Student: The target is a bacterial phosphotransferase system HPr-related protein.

Target sequence: MNAEERSAGESTSKPSLVVSEVLVQNKLGIHARPAAMFVKIANRYESDIRVEKDGEEVNGKSIMGVMLLAASKGSKLKITAVGRDAKEAVEALVKLVNTKFGEDS

Starting binder sequence: MDVDYKNMSFEEIEELIRKLAEEKGYEDPEDIIEVLRSFRRKLQKIDLKEALRVRKRLIKKLKEVYAGNEGHYSILKLSVNLAVYKKEKAQ

This is the structural model for those sequences.
């Protein structure tokens, strides 16, 4: 890697901002187990991850933060990721929410 | 449990949470225990005024989630109140 220029180009090539909105569909909403699952997935990614409900934003890698949103069934969440793996992060988290955190209803 | 909670350890409370979850078939207790541990870590970073505000917010959320489950809610509330009590005494 040139040294710094080529390395910098590769290192900085395309950090992304990705935003997606999802609907919480599981019957009990985001309680401790869904919050733990969300955070476990979020922690797999380098990106900074934020979750917003009704204007309140929390760190998507904080289990207490995610639980304190208290997102009930029908809540709309905005998931924002910034970083080189932002697209993958949002896709994984959206899938988790859309599959109801593995809960039946 | 209407015991003087100020003499209980967090470990004892965590075991009560596990026992209650097992007896009543509640969700995996390790997830809620981790939420409570996260709260205690947050208390190390904030002053008492902010700690009381976060406590109020957390208790409100716990009540909303566990409203139909009074025994479960009571033991979780105990863990939160003990954490704030110990922070209060450390000042």
């Amino acid at each position: 890697m040139n040294a710094e220029e080529r390395s910098a180009g590769e290192s900085t090539s395309k950090p992304s901002l990705v935003v997606s909105e999802v609907l919480v569909q599981n019957k009990l909403g985001i309680h401790a187990r869904p919050a733990a699952m969300f955070v476990k997935i979020a922690n797999r990614y380098e990106s900074d991850i934020r979750v917003e409900k009704d204007g309140e934003e929390v760190n998507g890698k904080s289990i207490m933060g995610v639980m304190l949103l208290a997102a009930s069934k029908g809540s709309k969440l905005k998931i924002t990721a910034v970083g080189r793996d932002a697209k993958e992060a949002v896709e994984a988290l959206v899938k988790l929410v859309n599959t109801k955190f593995g809960e039946d209803s | 449990m209407d015991v003087d909670y100020k003499n209980m350890s967090f470990e004892e409370i965590e075991e009560l949470i596990r026992k209650l979850a097992e007896e009543k078939g509640y969700e995996d207790p390790e997830d809620i225990i981790e939420v409570l541990r996260s709260f205690r870590r947050k208390l190390q970073k904030i002053d008492l005024k902010e700690a009381l505000r976060v406590r109020k917010r957390l208790i409100k959320k716990l009540k909303e989630v566990y409203a139909g489950n009074e025994g479960h809610y009571s033991i979780l509330k105990l863990s939160v109140n003990l954490a704030v009590y110990k922070k209060e005494k450390a000042q």

Tutor: Every structure and binding outcome here is a computed prediction, not a measurement.

Student: What happens when the binder takes the replacements Ser38 to Met and Lys42 to Glu?

Tutor: The pair is predicted to be highly beneficial and becomes the working design. The starting binder cannot be placed reliably on the target, but now Met38, in binder helix 3, lies against target Ala36, Val39, Lys40 and Ile63. One turn along, Glu42 hydrogen bonds to target Ser62 and the backbone of Ile63 and Met64. Methionine plausibly fills a greasy patch, while a carboxylate suits the exposed amides where a target helix begins. Arriving together, they share the credit.

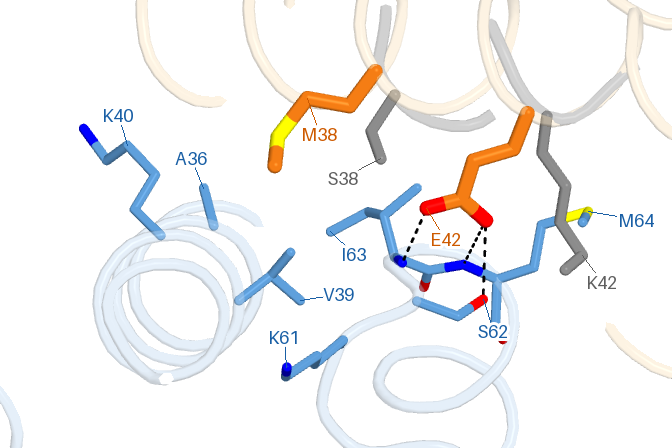
Ser38 to Met and Lys42 to Glu near target Val39, Ser62 and Ile63, with the old binder laid onto the new pose, old side chains gray, new ones orange and target residues blue. These views use one predicted model apiece and draw its polar contacts as dashes; a bond that most other predictions lack is treated as absent in the text.

Student: What about Met38 to Ser with Tyr66 to Phe?

Tutor: That candidate is far less likely to bind, by the model, and has no dependable placement. Serine shrinks the side chain on the greasy patch, and phenylalanine removes the hydroxyl from a helix 4 residue that touches target His31. Either loss could matter.

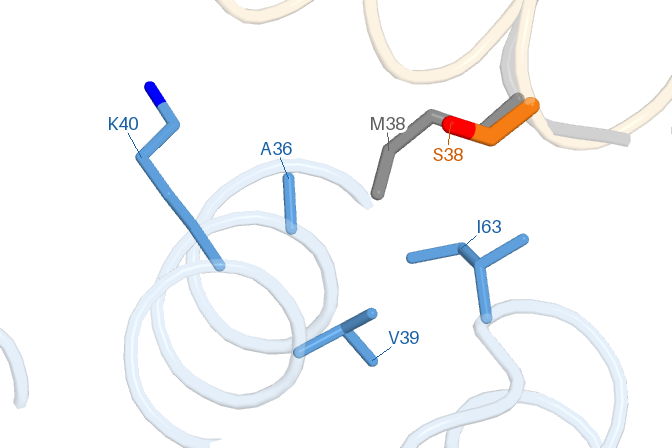
Met38 to Ser beside target Ala36, Val39, Lys40 and Ile63.

Student: And Leu48 to Ile?

Tutor: It is predicted to be advantageous and is carried forward. Neither side chain at this helix 4 position keeps contact with the target, but binder Leu43 now meets target Met64. The differently branched side chain may adjust how the binder's helices sit together.

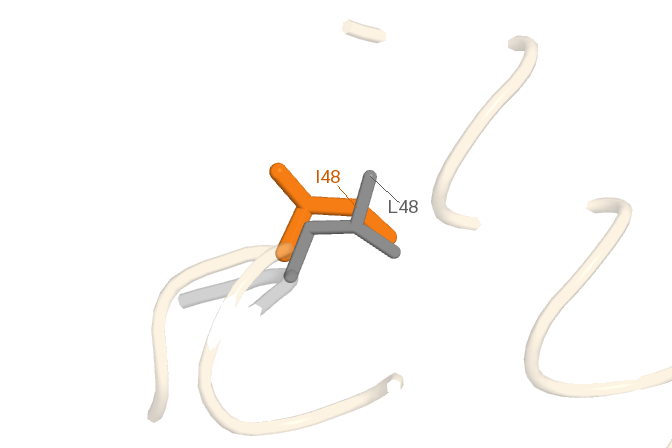
Leu48 to Ile, with no target residue near enough to draw.

Student: How do Asp4 to Glu, Tyr5 to Leu and Met38 to Ser fare?

Tutor: They make a much poorer predicted binder. Positions 4 and 5, in helix 1, stay off the interface. Ser38 reaches target Ile63 but gives up Ala36, Val39 and Lys40, and binder Glu34 loses its salt bridge to that lysine. Uncovering the patch is the likeliest cause, though it is not isolated here.

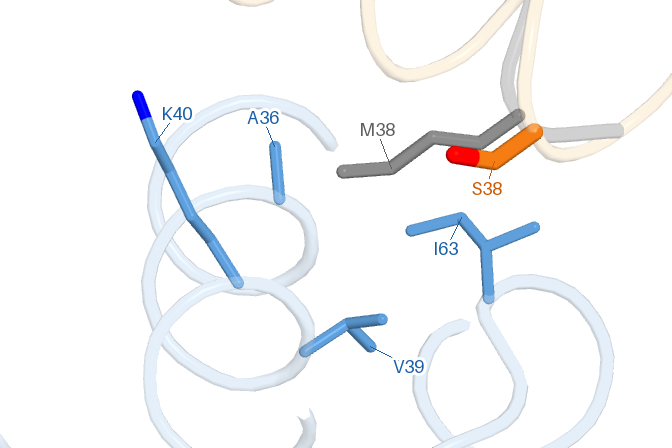
Met38 to Ser, shown with target Ala36, Val39, Lys40 and Ile63.

Student: What does Glu64 to Lys do?

Tutor: It is predicted to be neutral, so the working design stands. Position 64, in helix 4, has no lasting target contact with either charge. Binder Val35 and Ile46 pick up target Met67 and Met64 respectively, and binder Lys61 pairs with target Glu56, yet these additions bring no clear benefit.

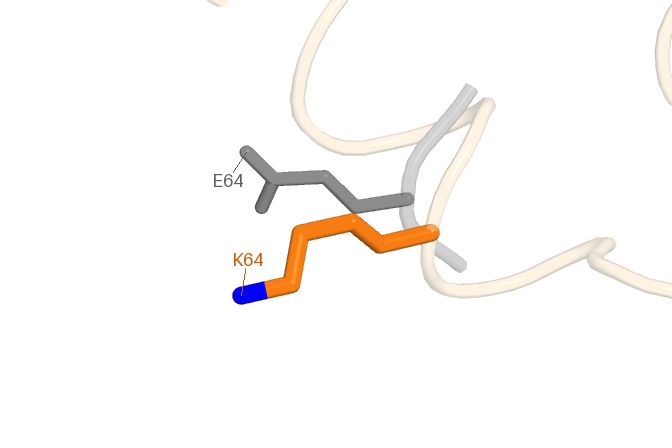
Glu64 to Lys, with no target residue within drawing range.

Student: Suppose Glu64 to Lys comes with Tyr5 to Glu and Gly71 to Pro.

Tutor: This candidate is much more likely to bind, by the model, and all three replacements enter the working design. None of these positions holds onto the target, before or after. Binder Glu34 gains target Ala36, and the Val35 and Ile46 contacts seen with Lys64 alone reappear, while binder Tyr66 loses a hydrogen bond to the backbone of target Ala32. Proline might steady the start of helix 5, but the contacts do not explain so large a gain.

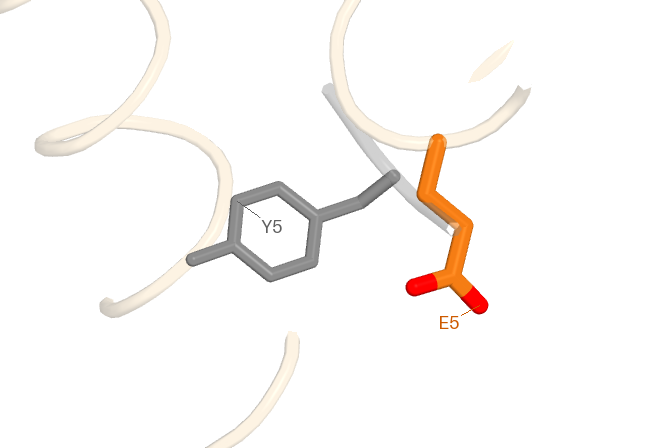
Tyr5 to Glu, with no target residue close enough to show.

Student: What comes of Val65 to Ile?

Tutor: The prediction is strongly deleterious. In helix 4, Val65 nestles against target Ala70 and Ser72, whereas isoleucine keeps only Ala70. Neighboring binder Tyr66 regains its bond to target Ala32 but loses its packing and backbone hydrogen bond with Ile30. The fit against these target loops seems too close for an extra carbon, and a new salt bridge from binder Asp31 to target Arg33 does not compensate.

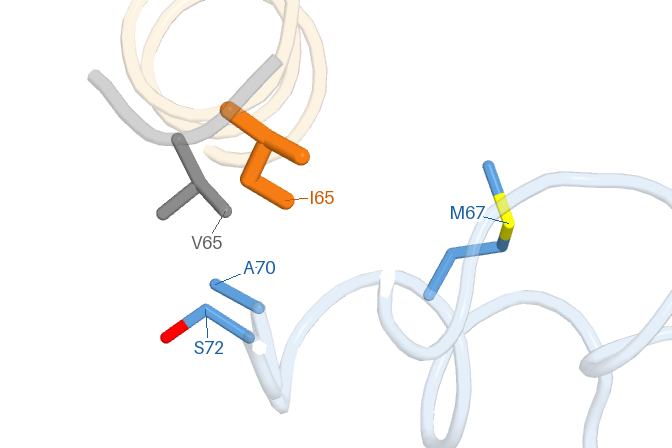
Val65 to Ile near target Met67, Ala70 and Ser72.

Student: And Lys19 to Arg?

Tutor: That is predicted to be tolerated, with no gain to carry forward. It preserves the positive charge at a helix 2 position where neither residue engages the target.

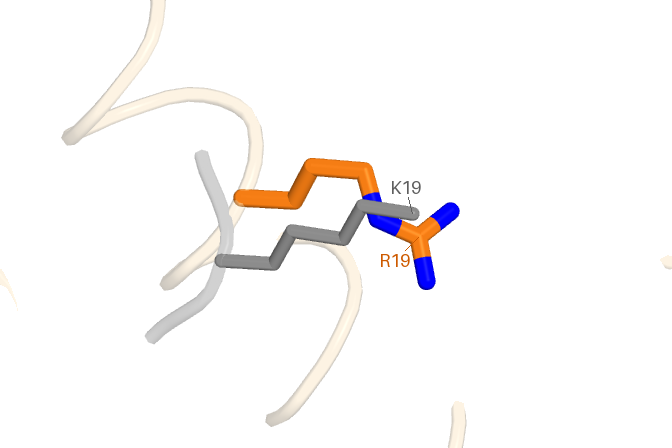
Lys19 to Arg, with no target residue nearby to draw.

Student: What about Glu42 to Arg, His72 to Arg and Ser74 to Lys?

Tutor: Together they are predicted to be severely damaging, leaving no convincing bound arrangement. Arginine cannot accept the hydrogen bonds that Glu42 takes from the backbone of target Ile63 and Met64. In helix 5, the candidate also gives up His72, which rests on target His31 and Ala32 and bonds to the Ala32 backbone. Ser74 has no stable target partner to lose, so I suspect the arginines most.

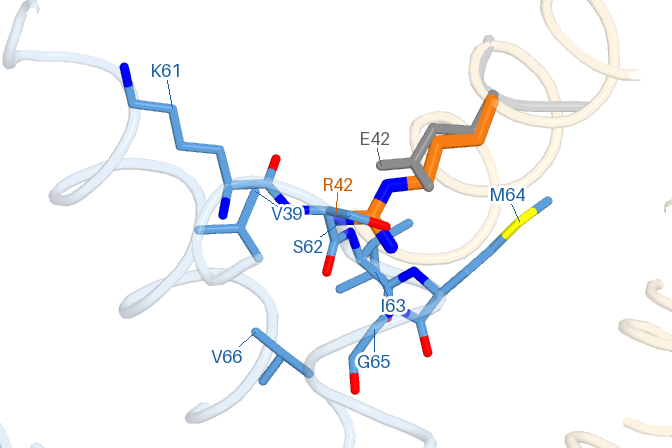
Glu42 to Arg near target Ser62, Ile63 and Met64, with the candidate laid onto the working design's pose.

Student: How does Tyr26 to Gln with Val65 to Ile turn out?

Tutor: It is a far poorer predicted binder. Position 26 is in a loop and stays clear of the target. Ile65 again misses target Ser72, binder Tyr66 lets go of target Ile30, and binder Asn69 leaves target Leu28. This resembles Ile65 alone, so it says little about the glutamine.

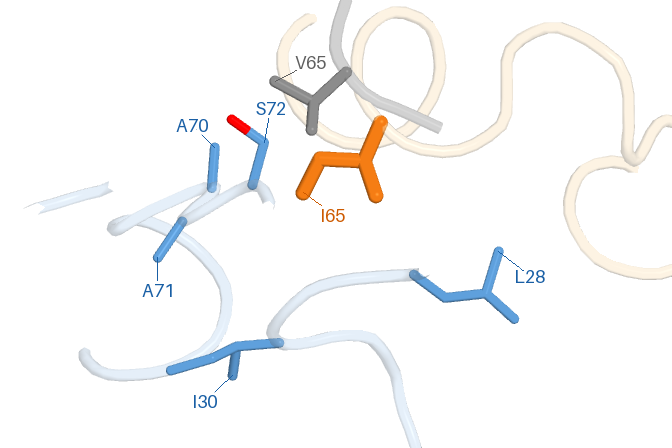
Val65 to Ile among target Leu28, Ile30, Ala70 and Ser72.

Student: Take Met1 to Pro, Ser74 to Arg and Leu76 to Phe.

Tutor: By the model, binding becomes much less likely. Positions 1 and 74 remain out of contact, and Phe76, in helix 5, touches target Met67 as leucine does. However, binder Val35 loses that methionine, binder Glu34 loses target Ala36, and binder Tyr66 loses its bond to target Ile30. The bulkier ring may nudge its neighbors away, though the other replacements could contribute.

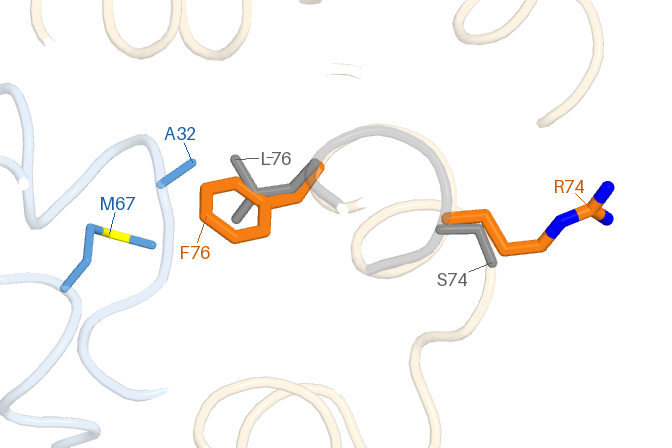
Leu76 to Phe and Ser74 to Arg, with target Ala32 and Met67.

Student: What about Lys19 to Arg, Tyr26 to Gln and Lys49 to Glu?

Tutor: This set is predicted to be deleterious. None of the positions contacts the target steadily in either form, yet binder Val65, Tyr66 and Asn69 lose their packing against target Ser72, Ile30 and Leu28 respectively. Since Arg19 alone is neutral, an indirect effect of the other two seems likelier, but its route is unclear.

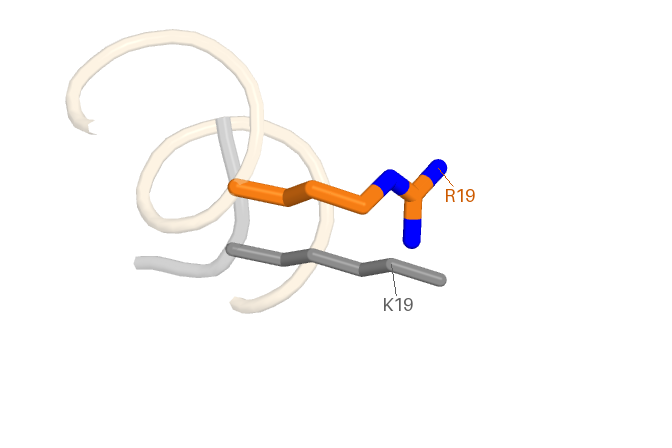
Lys19 to Arg, too far from the target for any of its residues to appear.

Student: And Val3 to Glu with Val65 to Ile?

Tutor: The candidate is a poorer predicted binder. Position 3, in helix 1, lies outside the interface. Ile65 lacks the contact with target Ser72, and binder Tyr66 and Asn69 part from target Ile30 and Leu28. The contacts do not show why the setback is milder than with Ile65 alone.

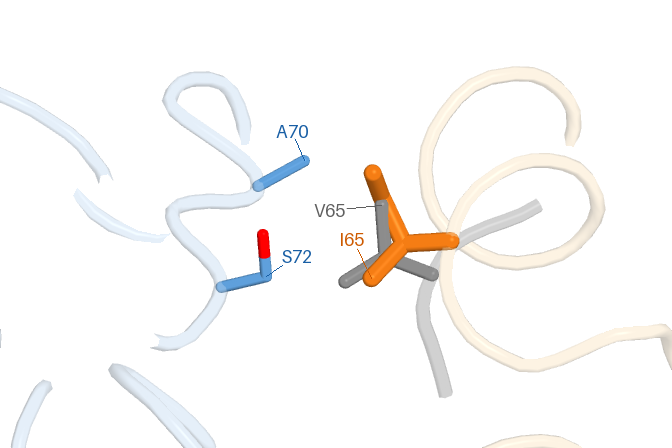
Val65 to Ile beside target Ala70 and Ser72.

Student: How about Asp47 to Ser, Val65 to Ile and Leu76 to Phe?

Tutor: They are predicted to be highly damaging. Loop position 47 has no target partner either way. Ile65 retains only target Ala70, and Phe76 stays on target Met67. Along helix 3, binder Glu34, Val35 and Met38 lose target Ala36, Met67 and Val39 respectively, as though the enlarged side chains were propping that helix away.

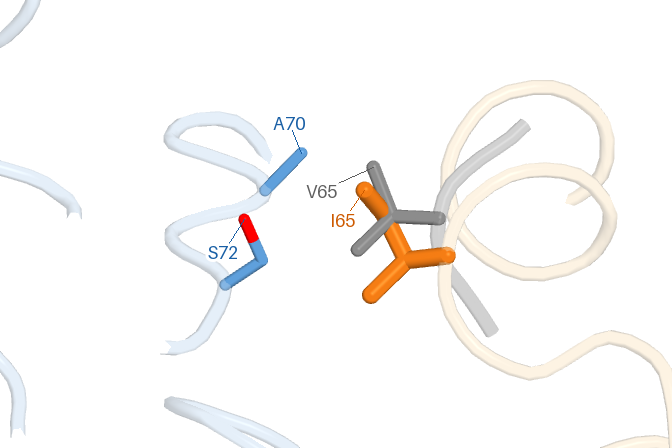
Val65 to Ile, shown with target Ala70 and Ser72.

Student: What does Asp4 to Glu do by itself?

Tutor: It comes out neutral in the prediction and is not kept. Both residues are acidic, and neither engages the target. This makes Glu4 a less likely culprit in the earlier candidate that also carries Leu5 and Ser38.

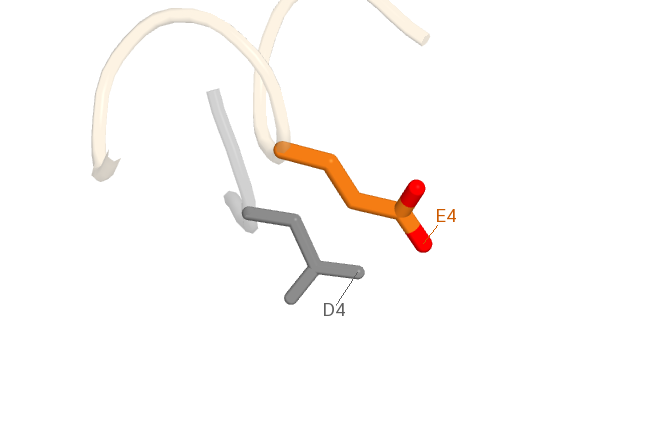
Asp4 to Glu, with no target residue in drawing distance.

Student: What follows from Val65 to Ile, Leu76 to Phe and Ser79 to Gly?

Tutor: That candidate is less likely to bind, by the model. Ile65 drops target Ser72, Phe76 keeps target Met67, and position 79, in helix 5, stays out of contact. Binder Asp31 and Lys61 gain polar links to target Arg33 and Leu68, but binder Glu34, Val35 and Tyr66 lose packing against target Ala36, Met67 and Ile30. The new links apparently cannot make up for a looser fit.

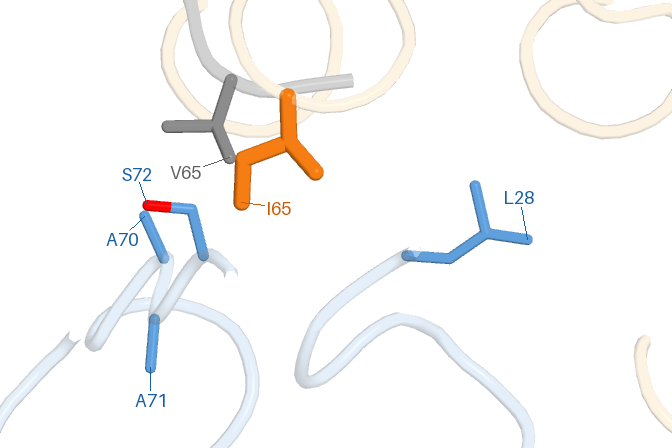
Val65 to Ile near target Leu28, Ala70, Ala71 and Ser72.

Student: And Glu34 to Asp, His72 to Leu and Leu76 to His?

Tutor: The combination is predicted to be strongly deleterious. The shorter Asp34 keeps the salt bridge to target Lys40 but no longer reaches Ala36. Leu72 forfeits histidine's hold on target His31 and Ala32, and its side chain cannot hydrogen bond. The more polar His76 touches target Ala32 instead of Met67. Each change could plausibly cost something, and their shares cannot be separated.

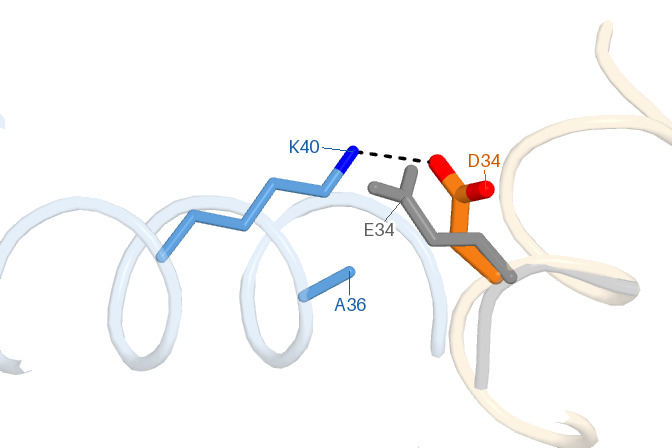
Glu34 to Asp beside target Ala36 and Lys40.

Student: What about Asp2 to Thr?

Tutor: Predicted binding is essentially unchanged, and the working design stays. Neither residue at this position near the binder's tip makes a lasting target contact.

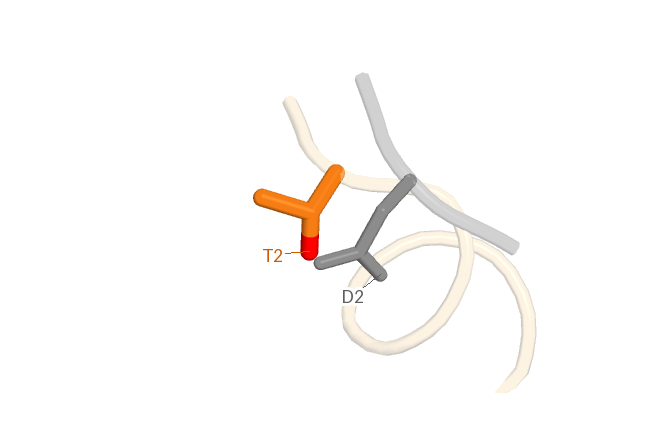
Asp2 to Thr, with no target residue close enough to include.

Student: How does Val65 to Ile fare with Ser74 to Arg?

Tutor: It gives a much poorer predicted binder. Position 74 still finds no target partner, while Ile65 loses target Ser72, binder Tyr66 loses target Ile30, and binder Val35 loses target Met67. The isoleucine could account for this, given its effect alone.

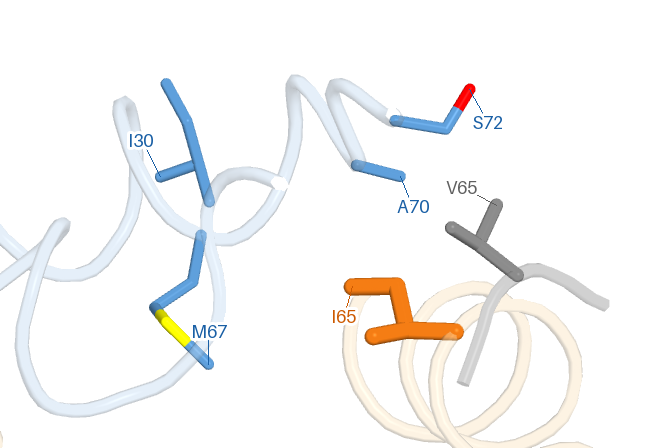
Val65 to Ile among target Ile30, Met67, Ala70 and Ser72.

Student: Which design is best overall?

Tutor: The working design with Tyr5 to Glu, Ser38 to Met, Lys42 to Glu, Leu48 to Ile, Glu64 to Lys and Gly71 to Pro. It is a far better predicted binder than the start, with a confidently modeled interface.

Its sequence is: MDVDEKNMSFEEIEELIRKLAEEKGYEDPEDIIEVLRMFRRELQKIDIKEALRVRKRLIKKLKKVYAGNEPHYSILKLSVNLAVYKKEKAQ

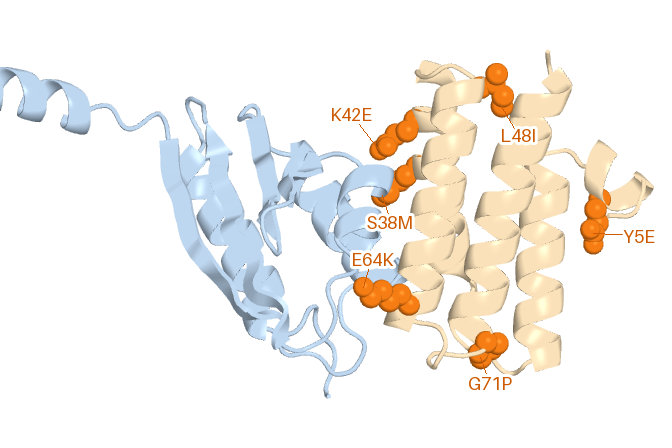
The whole final complex, with the target pale blue, the binder pale orange and side chains that differ from the start as orange spheres.

Student: So what does this target want from a binder?

Tutor: On binder helix 3, the predictions favor a long nonpolar Met38 against target Ala36, Val39 and Ile63, a Glu42 carboxylate at target Ser62 and the adjoining backbone, and Glu34 paired with target Lys40. Hydrophobic binder residues, including Val35, Phe39, Leu43, Leu58 and Leu76, cover target Met64, Met67 and Leu68. Along the target's loops, they favor a compact Val65 beside hydrogen-bonding rings, with binder Tyr66 at target Ile30 and Ala71 and binder His72 at target His31 and Ala32. Away from the interface, they favor Ile48 and, as a group, Glu5, Lys64 and Pro71.

The clearest thing to avoid, by the model, is isoleucine at binder position 65. Serine at 38, a positive charge at 42, and replacements of Tyr66, His72 or Leu76 also appear in poorer predicted binders, though always alongside other changes.